# Fitting a nanobody to a DUF3850 domain-containing protein

The surface that the binder covered on its target, a DUF3850 domain-containing protein, consisted mostly of strands and loops, with a small contribution from a helix. It mixed aromatic side chains with lysines, arginines and aspartates. The binder was a nanobody (VHH) that reached this surface with its three variable loops, CDR1, CDR2 and CDR3.

Target sequence: MPKIHDLKILPTYFDDVAKGRKTFELRFDDRGYFEGDLLLLREWENGTYTGRRVVVKVTYILKGFDGLKDGWVILSIKRVKGGLK

Starting binder: QVQLQESGGGLEQAGDSLRLSCAASGLTDSSFLMGWFRQAPGKEREFVAYISWRRGYTYYTNSVKGRFTISRDNAKNTVYLQMNSLKPEDTAVYYCARNDYDAYAESAAYYDYWGQGTQVTVSS

The predicted pose of the binder on its target:
Amino acid sequence: MPKIHDLKILPTYFDDVAKGRKTFELRFDDRGYFEGDLLLLREWENGTYTGRRVVVKVTYILKGFDGLKDGWVILSIKRVKGGLK
Amino acid sequence: QVQLQESGGGLEQAGDSLRLSCAASGLTDSSFLMGWFRQAPGKEREFVAYISWRRGYTYYTNSVKGRFTISRDNAKNTVYLQMNSLKPEDTAVYYCARNDYDAYAESAAYYDYWGQGTQVTVSS
């Protein structure tokens, strides 16, 4: 079953994801990401959630690439239209 | 609630070694990054090293690579910084911190939990 990952994101990156400009996330993969997983990106600033959130689907994962540090992955993401079901 | 407490700071001579400890309590997750930062007088807090809690991957700033080793003991909820071949420029307050973003691991702004710091002084 696909997982839902609850992740914190800074306001500037939140805006870019929400408007579809930023279609990727560079994350350290300690928790285990798979294609088809969902990211619940919750805007976080100075120790608190702002209340804004966006849901995206992981559509592709780049890992083990020469330009990435060990353990880091690039997650291709696409907004889930209509939010979570 | 996550609480962090550093220990092990002190006065050392250049070339000596020192081991810092960071005791963590209130850990509720198994996946996060722990980092060491340092702040010299009049300077901004700078990244030293991080370790991923579950998988144990490490990364170091260039100026400490080969001299410092970050490690953790999951059973004791403790993070260590082994500092070898100390230099006067390593003089700083050293802080342990926790990053729950799994991102931005070299930026102090992305660590929400901090210890109070431990002073390391290296004389020539």

Residues are numbered sequentially along each chain, not by an antibody scheme. All structures and outcomes were computed predictions, not measurements. Each trial changed the best design so far, called the incumbent, and was compared with it.

## Trial 1: R55H+Y104P+D112L

Binder R55 in CDR2 hydrogen-bonded to the target loop at D29 and D30. In CDR3, Y104 rested against target Y13, and D112 hydrogen-bonded to target W44. The variant scored below the starting design. It could not be placed reliably on the target, so contacts could not show which change was responsible.

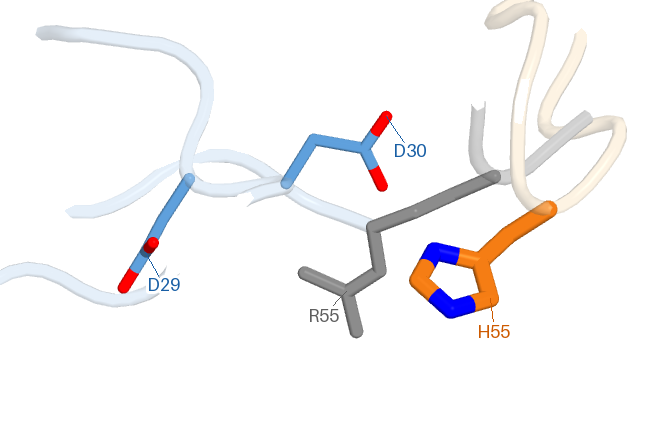
R55H is shown beside target D29 and D30, with the old side chain gray, the new one orange and target residues blue. Here and below, any dashes link polar atoms that lie close in one sampled model; the text follows the consensus of the predictions, so the two can differ.

## Trial 2: Y101T

Y101 in CDR3 lay against target K8 and W44, and its backbone hydrogen-bonded to target R27. Threonine scored above tyrosine, making this variant the incumbent. T101 gave up W44 but kept the other contacts, adding hydrogen bonds to target R27 and the backbone of K8. Binder S52 also gained contact with target D30. A short hydroxyl-bearing side chain probably suited the polar groups on these strands better than a large ring.

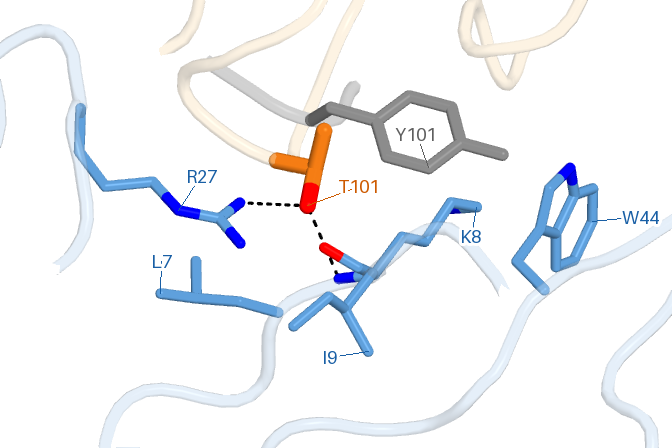
Y101T is shown with target L7, K8, I9, R27 and W44.

## Trial 3: S31G+D102L+D112R

S31 in CDR1 hydrogen-bonded to target D30 and R31. In CDR3, D102 formed a salt bridge with target R31 and hydrogen bonds with target Y33 and the F28 backbone, while D112 now paired with target K8. This combination scored below the incumbent. Both salt bridges disappeared, and G31 only grazed the target. L102 kept the backbone bond, and R112 moved to target W44 and G47. Lost charge pairing was a plausible cause, although no change was isolated.

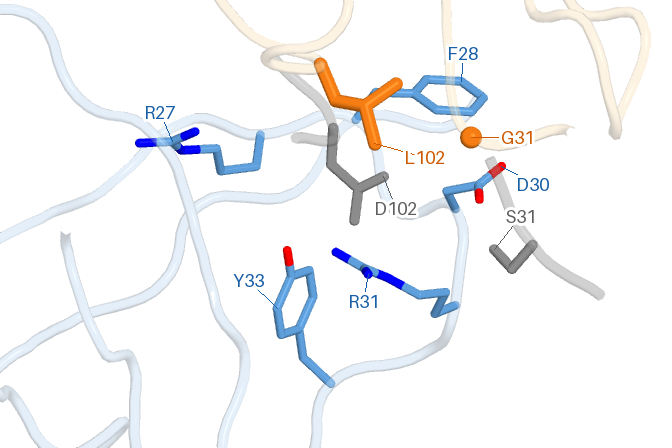
D102L and S31G appear with target R27, F28, D30, R31 and Y33.

## Trial 4: Y50W+R54S+R55E

In CDR2, Y50 hydrogen-bonded to target W72, while R54 and R55 held the target loop around D29 and D30. The result scored far below the incumbent, and no dependable binding arrangement emerged. Removing arginines and placing a glutamate beside an acidic loop may have caused repulsion, though the bulkier W50 could also have contributed.

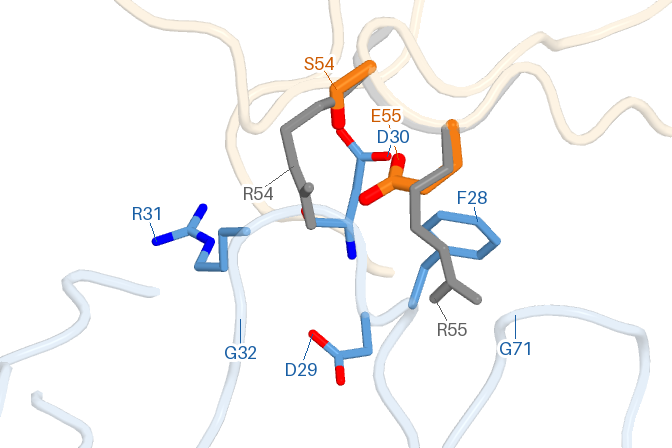
R55E and R54S are laid onto the earlier design's pose, near target F28, D29, D30 and R31.

## Trial 5: D112T

Binder D112, late in CDR3, formed a salt bridge with target K8. With threonine there, the design scored below the incumbent. T112 only brushed target W44, and binder S31 lost hydrogen bonds to target D30 and R31. A neutral hydroxyl was probably a poor substitute for a negative charge beside the lysine.

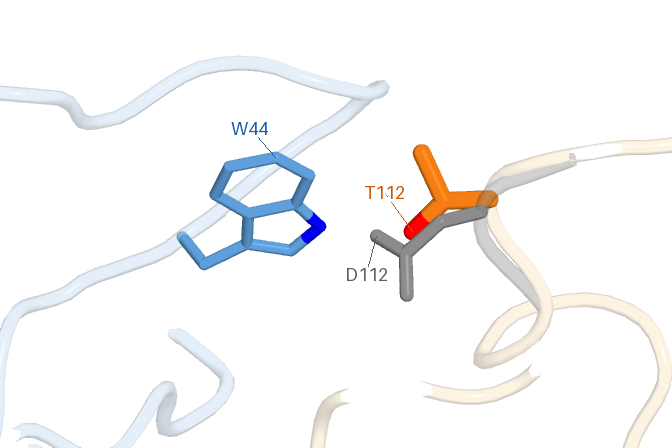
D112T is shown near target W44, with the old binder laid onto the new pose.

## Trial 6: Y110F

The ring of Y110 in CDR3 sat against target K8, L10 and W44. Phenylalanine scored above it and was carried forward. F110 touched the same residues, so the contacts did not explain the gain. Possibly the hydroxyl had been unhelpful among a leucine, a tryptophan and the hydrocarbon stem of a lysine.

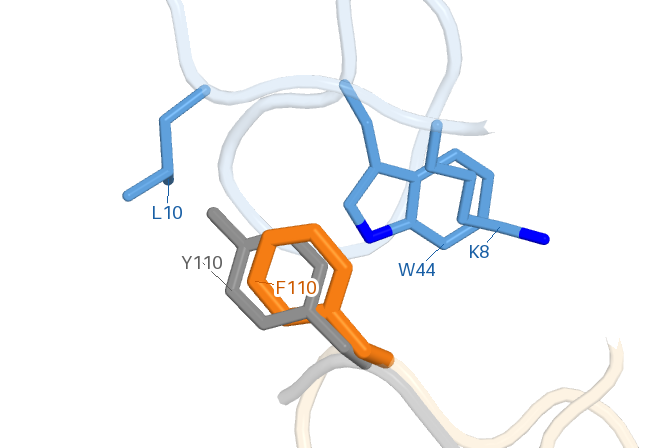
Y110F appears among target K8, L10 and W44.

## Trial 7: Y104D

Y104 in CDR3 nestled against target I9, L10 and Y13 and hydrogen-bonded to the L10 backbone. The aspartate variant scored far below the incumbent. D104 lost those contacts and merely skimmed target W72. A short, charged side chain was probably unable to cover this largely nonpolar patch.

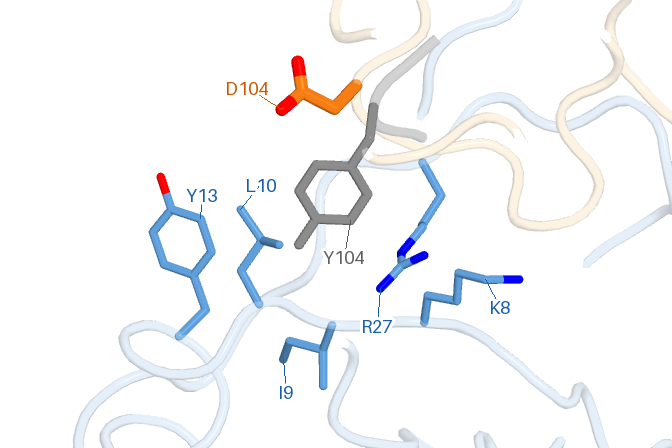
Y104D is shown with target K8, I9, L10, Y13 and R27.

## Trial 8: T101F+D102G+F110Y

Within CDR3, T101 hydrogen-bonded to target K8 and R27, D102 engaged target R27, F28, R31 and Y33, and F110 lay against target K8, L10 and W44. Together these changes scored far below the incumbent. F101 lacked the threonine's side-chain hydrogen bonds, G102 kept only its backbone bond to target F28, and Y110 touched only target L10. The loss likely reflected some mix of undoing earlier gains and removing the aspartate.

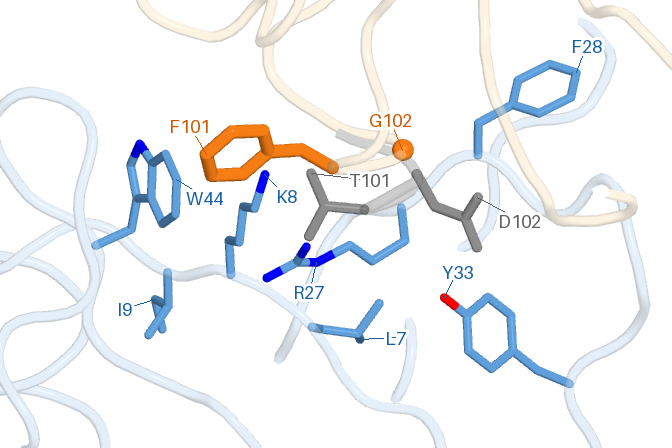
T101F and D102G appear with target residues including K8, R27, F28, Y33 and W44.

## Trial 9: D112G

This change removed the side chain of binder D112, the salt-bridge partner of target K8. Glycine scored far below aspartate. G112 had no consistent contact with the target, and binder T101 lost its hydrogen bond to the K8 backbone. Beyond the missing charge, added flexibility may have unsettled CDR3.

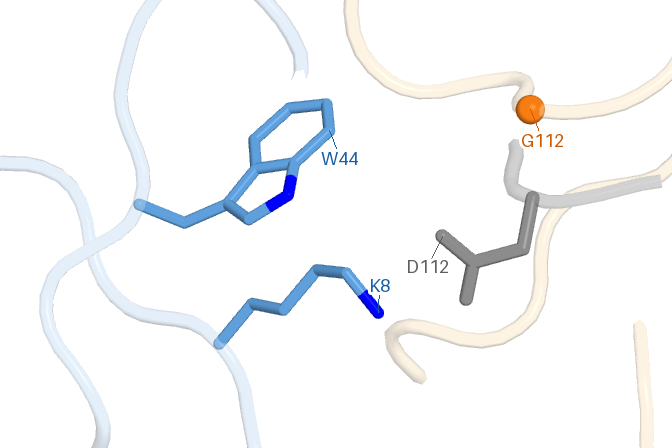
D112G is shown beside target K8 and W44.

## Trial 10: Y104S

Serine replaced binder Y104, whose ring covered target I9, L10 and Y13. The design scored far below the incumbent. S104 made only glancing contact with target W72, and binder T101 lost hydrogen bonds to target K8 and R27. Taken with Y104D, this suggested that a small polar residue, charged or neutral, could not supply the tyrosine's reach and surface.

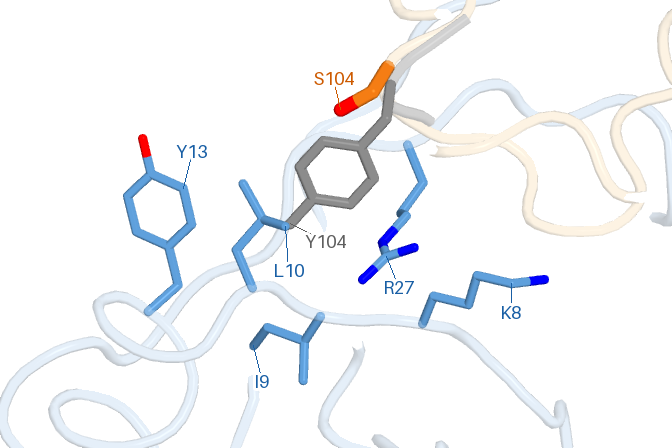
Y104S appears with target K8, I9, L10, Y13 and R27.

## Trial 11: D112Y

Here an aromatic ring took the place of binder D112, which paired with target K8. The variant scored far below the incumbent. Y112 settled against target W44 and G47, but the salt bridge was gone, as were hydrogen bonds from binder S31. Since threonine, glycine and tyrosine differ greatly in size, the missing negative charge was the likeliest common cause.

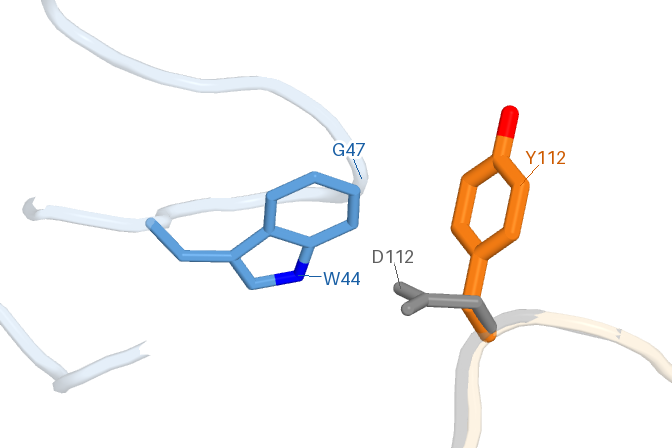
D112Y is shown near target W44 and G47, with the old binder laid onto the new pose.

## Trial 12: W53R+A103G+A109S

W53 in CDR2 only grazed target D30. In CDR3, A103 leaned on target R27, and the A109 backbone hydrogen-bonded to target W44. This set scored above the incumbent and replaced it.

R53 and S109 kept their predecessors' contacts, while G103 lightly touched target R27 and W72. Elsewhere, binder D102 gained packing with target Y33, binder A105 met target W72, and binder R54 shifted a hydrogen bond from the target backbone at D30 to R31. Glycine may have let CDR3 settle, or arginine may have complemented the acidic loop, but no single change could be credited.

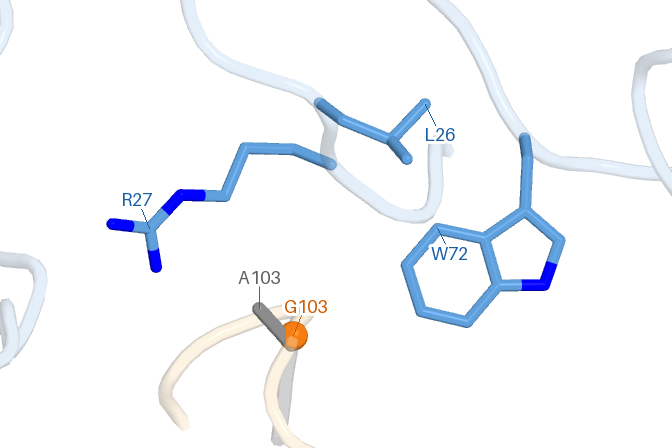
A103G appears with target L26, R27 and W72.

## Trial 13: S52G+D102N+Y104F

S52 in CDR2 touched target F28 and hydrogen-bonded to target D30. Binder D102 paired with target R31, and binder Y104 covered the patch around target L10. The combination scored far below the incumbent. G52 retained only faint contact, and F104 touched only target L10. N102 moved to target L7, K8 and R27, taking over contacts that binder T101 lost. CDR3 appeared to have slipped along the site, perhaps for lack of the salt bridge or the tyrosine hydroxyl.

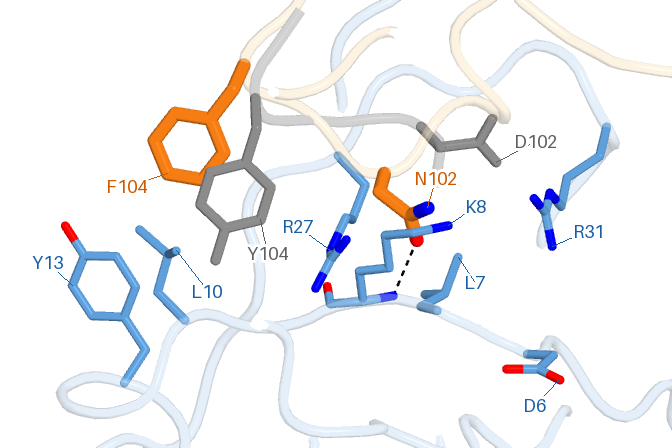
D102N and Y104F are shown with target residues including L7, K8, L10, Y13, R27 and R31.

## Trial 14: F32L+G103S+S109D

F32 in CDR1 barely reached target D30. In CDR3, G103 skimmed target R27 and W72, and the S109 backbone bonded to target W44. These changes scored far below the incumbent. L32 stayed peripheral, S103 pressed against target R27, and D109 added hydrogen bonds to the target backbone at N46 and G47. However, binder D102 and A105 lost the packing gained in trial 12. That loss may have outweighed the new bonds, though the cause remained unresolved.

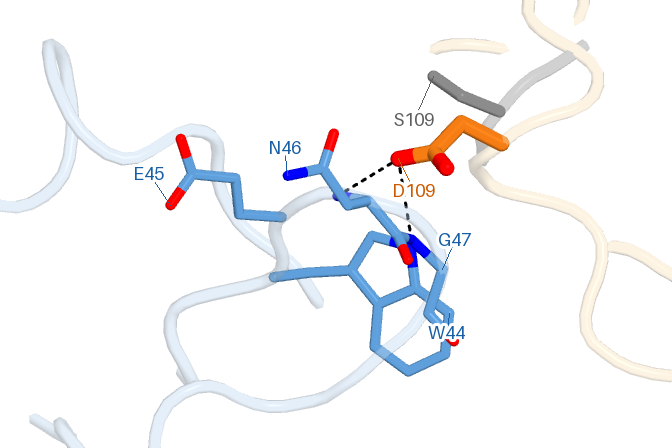
S109D appears beside target W44, E45, N46 and G47.

## Trial 15: A105W

The methyl group of A105 in CDR3 rested on target W72. Tryptophan scored far below alanine. W105 still met W72, but neighbouring binder E106 lost its salt bridge with target K69. The large ring probably forced a local adjustment that separated the charges.

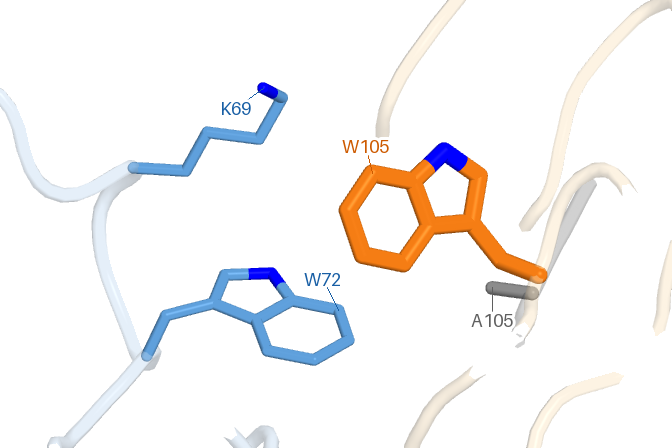
A105W is shown with target K69 and W72.

## Trial 16: G56R+Y57W+D100E

In CDR2, G56 brushed target D30, and Y57 lay across target F28, D70 and G71. D100 in CDR3 formed a salt bridge with target K8 and a backbone hydrogen bond to target R31. The variant scored far below the incumbent. R56 gained no contact, W57 lost target D70, and E100 kept the backbone bond but lost the salt bridge. Glutamate's extra length may have misplaced the charge, though the CDR2 changes could have mattered as much.

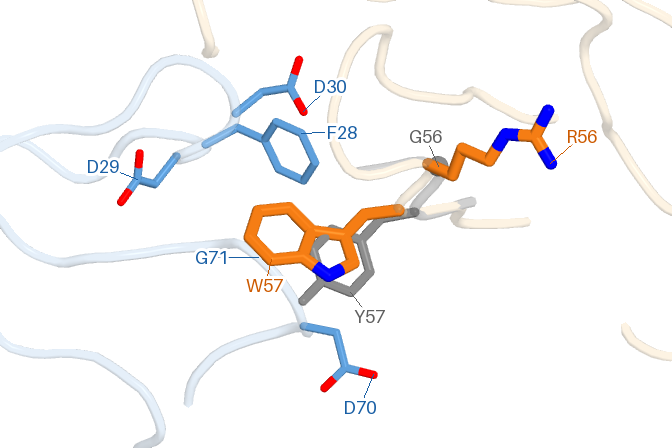
Y57W and G56R appear with target F28, D29, D30, D70 and G71.

## Trial 17: S52H

Binder S52 sat against target F28 and D30, hydrogen-bonding to the aspartate. With histidine, the design scored far below the incumbent. H52 touched both residues without making that bond, and binder R54 lost its bond to the target R31 backbone. The position seemed to suit a small hydrogen-bond donor, with the larger ring perhaps displacing CDR2.

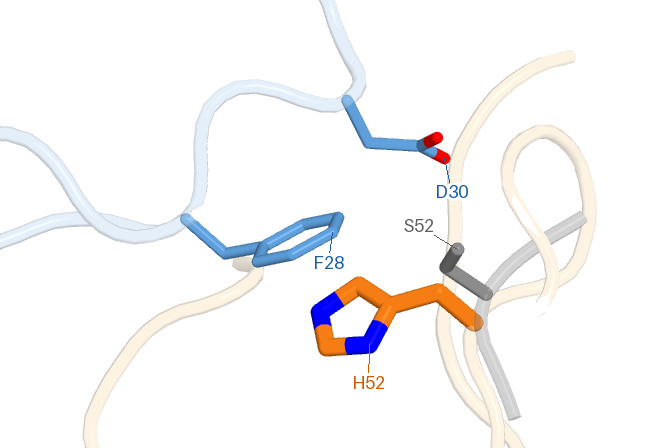
S52H is shown beside target F28 and D30.

## The overall best: W53R+Y101T+A103G+A109S+Y110F

The design from trial 12, which also carried the changes from trials 2 and 6, finished as the incumbent. It scored far above the starting design, and its interface was predicted with confidence.

Final binder: QVQLQESGGGLEQAGDSLRLSCAASGLTDSSFLMGWFRQAPGKEREFVAYISRRRGYTYYTNSVKGRFTISRDNAKNTVYLQMNSLKPEDTAVYYCARNDTDGYAESASFYDYWGQGTQVTVSS

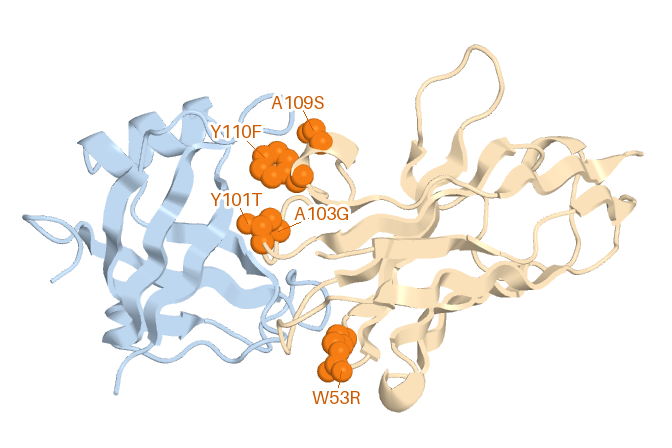
The final complex is shown with the target pale blue, the binder pale orange and the side chains that differ from the start as orange spheres.

## What this target wanted from a binder

The predictions favored a CDR3 whose acidic residues met the target's basic ones: binder D100 and D112 with target K8, binder D102 with target R31, and binder E106 with target K69. The evidence was strongest for D112, where every single replacement scored lower. D100 and D102 were changed only in combinations, and E106 was never changed.

Around those charges, the predictions favored threonine at binder position 101 to hydrogen-bond with the target strands, tyrosine at 104 to cover target I9, L10 and Y13, and phenylalanine at 110 beside target L10 and W44. Alanine suited binder position 105 better than tryptophan did. Binder R53, G103 and S109 were supported only as a group.

The target loop around D29 and D30 was held by the small hydroxyl side chains of binder S31 and S52 and by the arginines R54 and R55, while binder L33 and Y57 covered target F28. The changes to avoid, according to the predictions, were removing the charge at binder position 112, putting a small polar residue at 104, adding bulk at 52 or 105 and, less certainly, making CDR2 acidic where it faced the target's aspartates.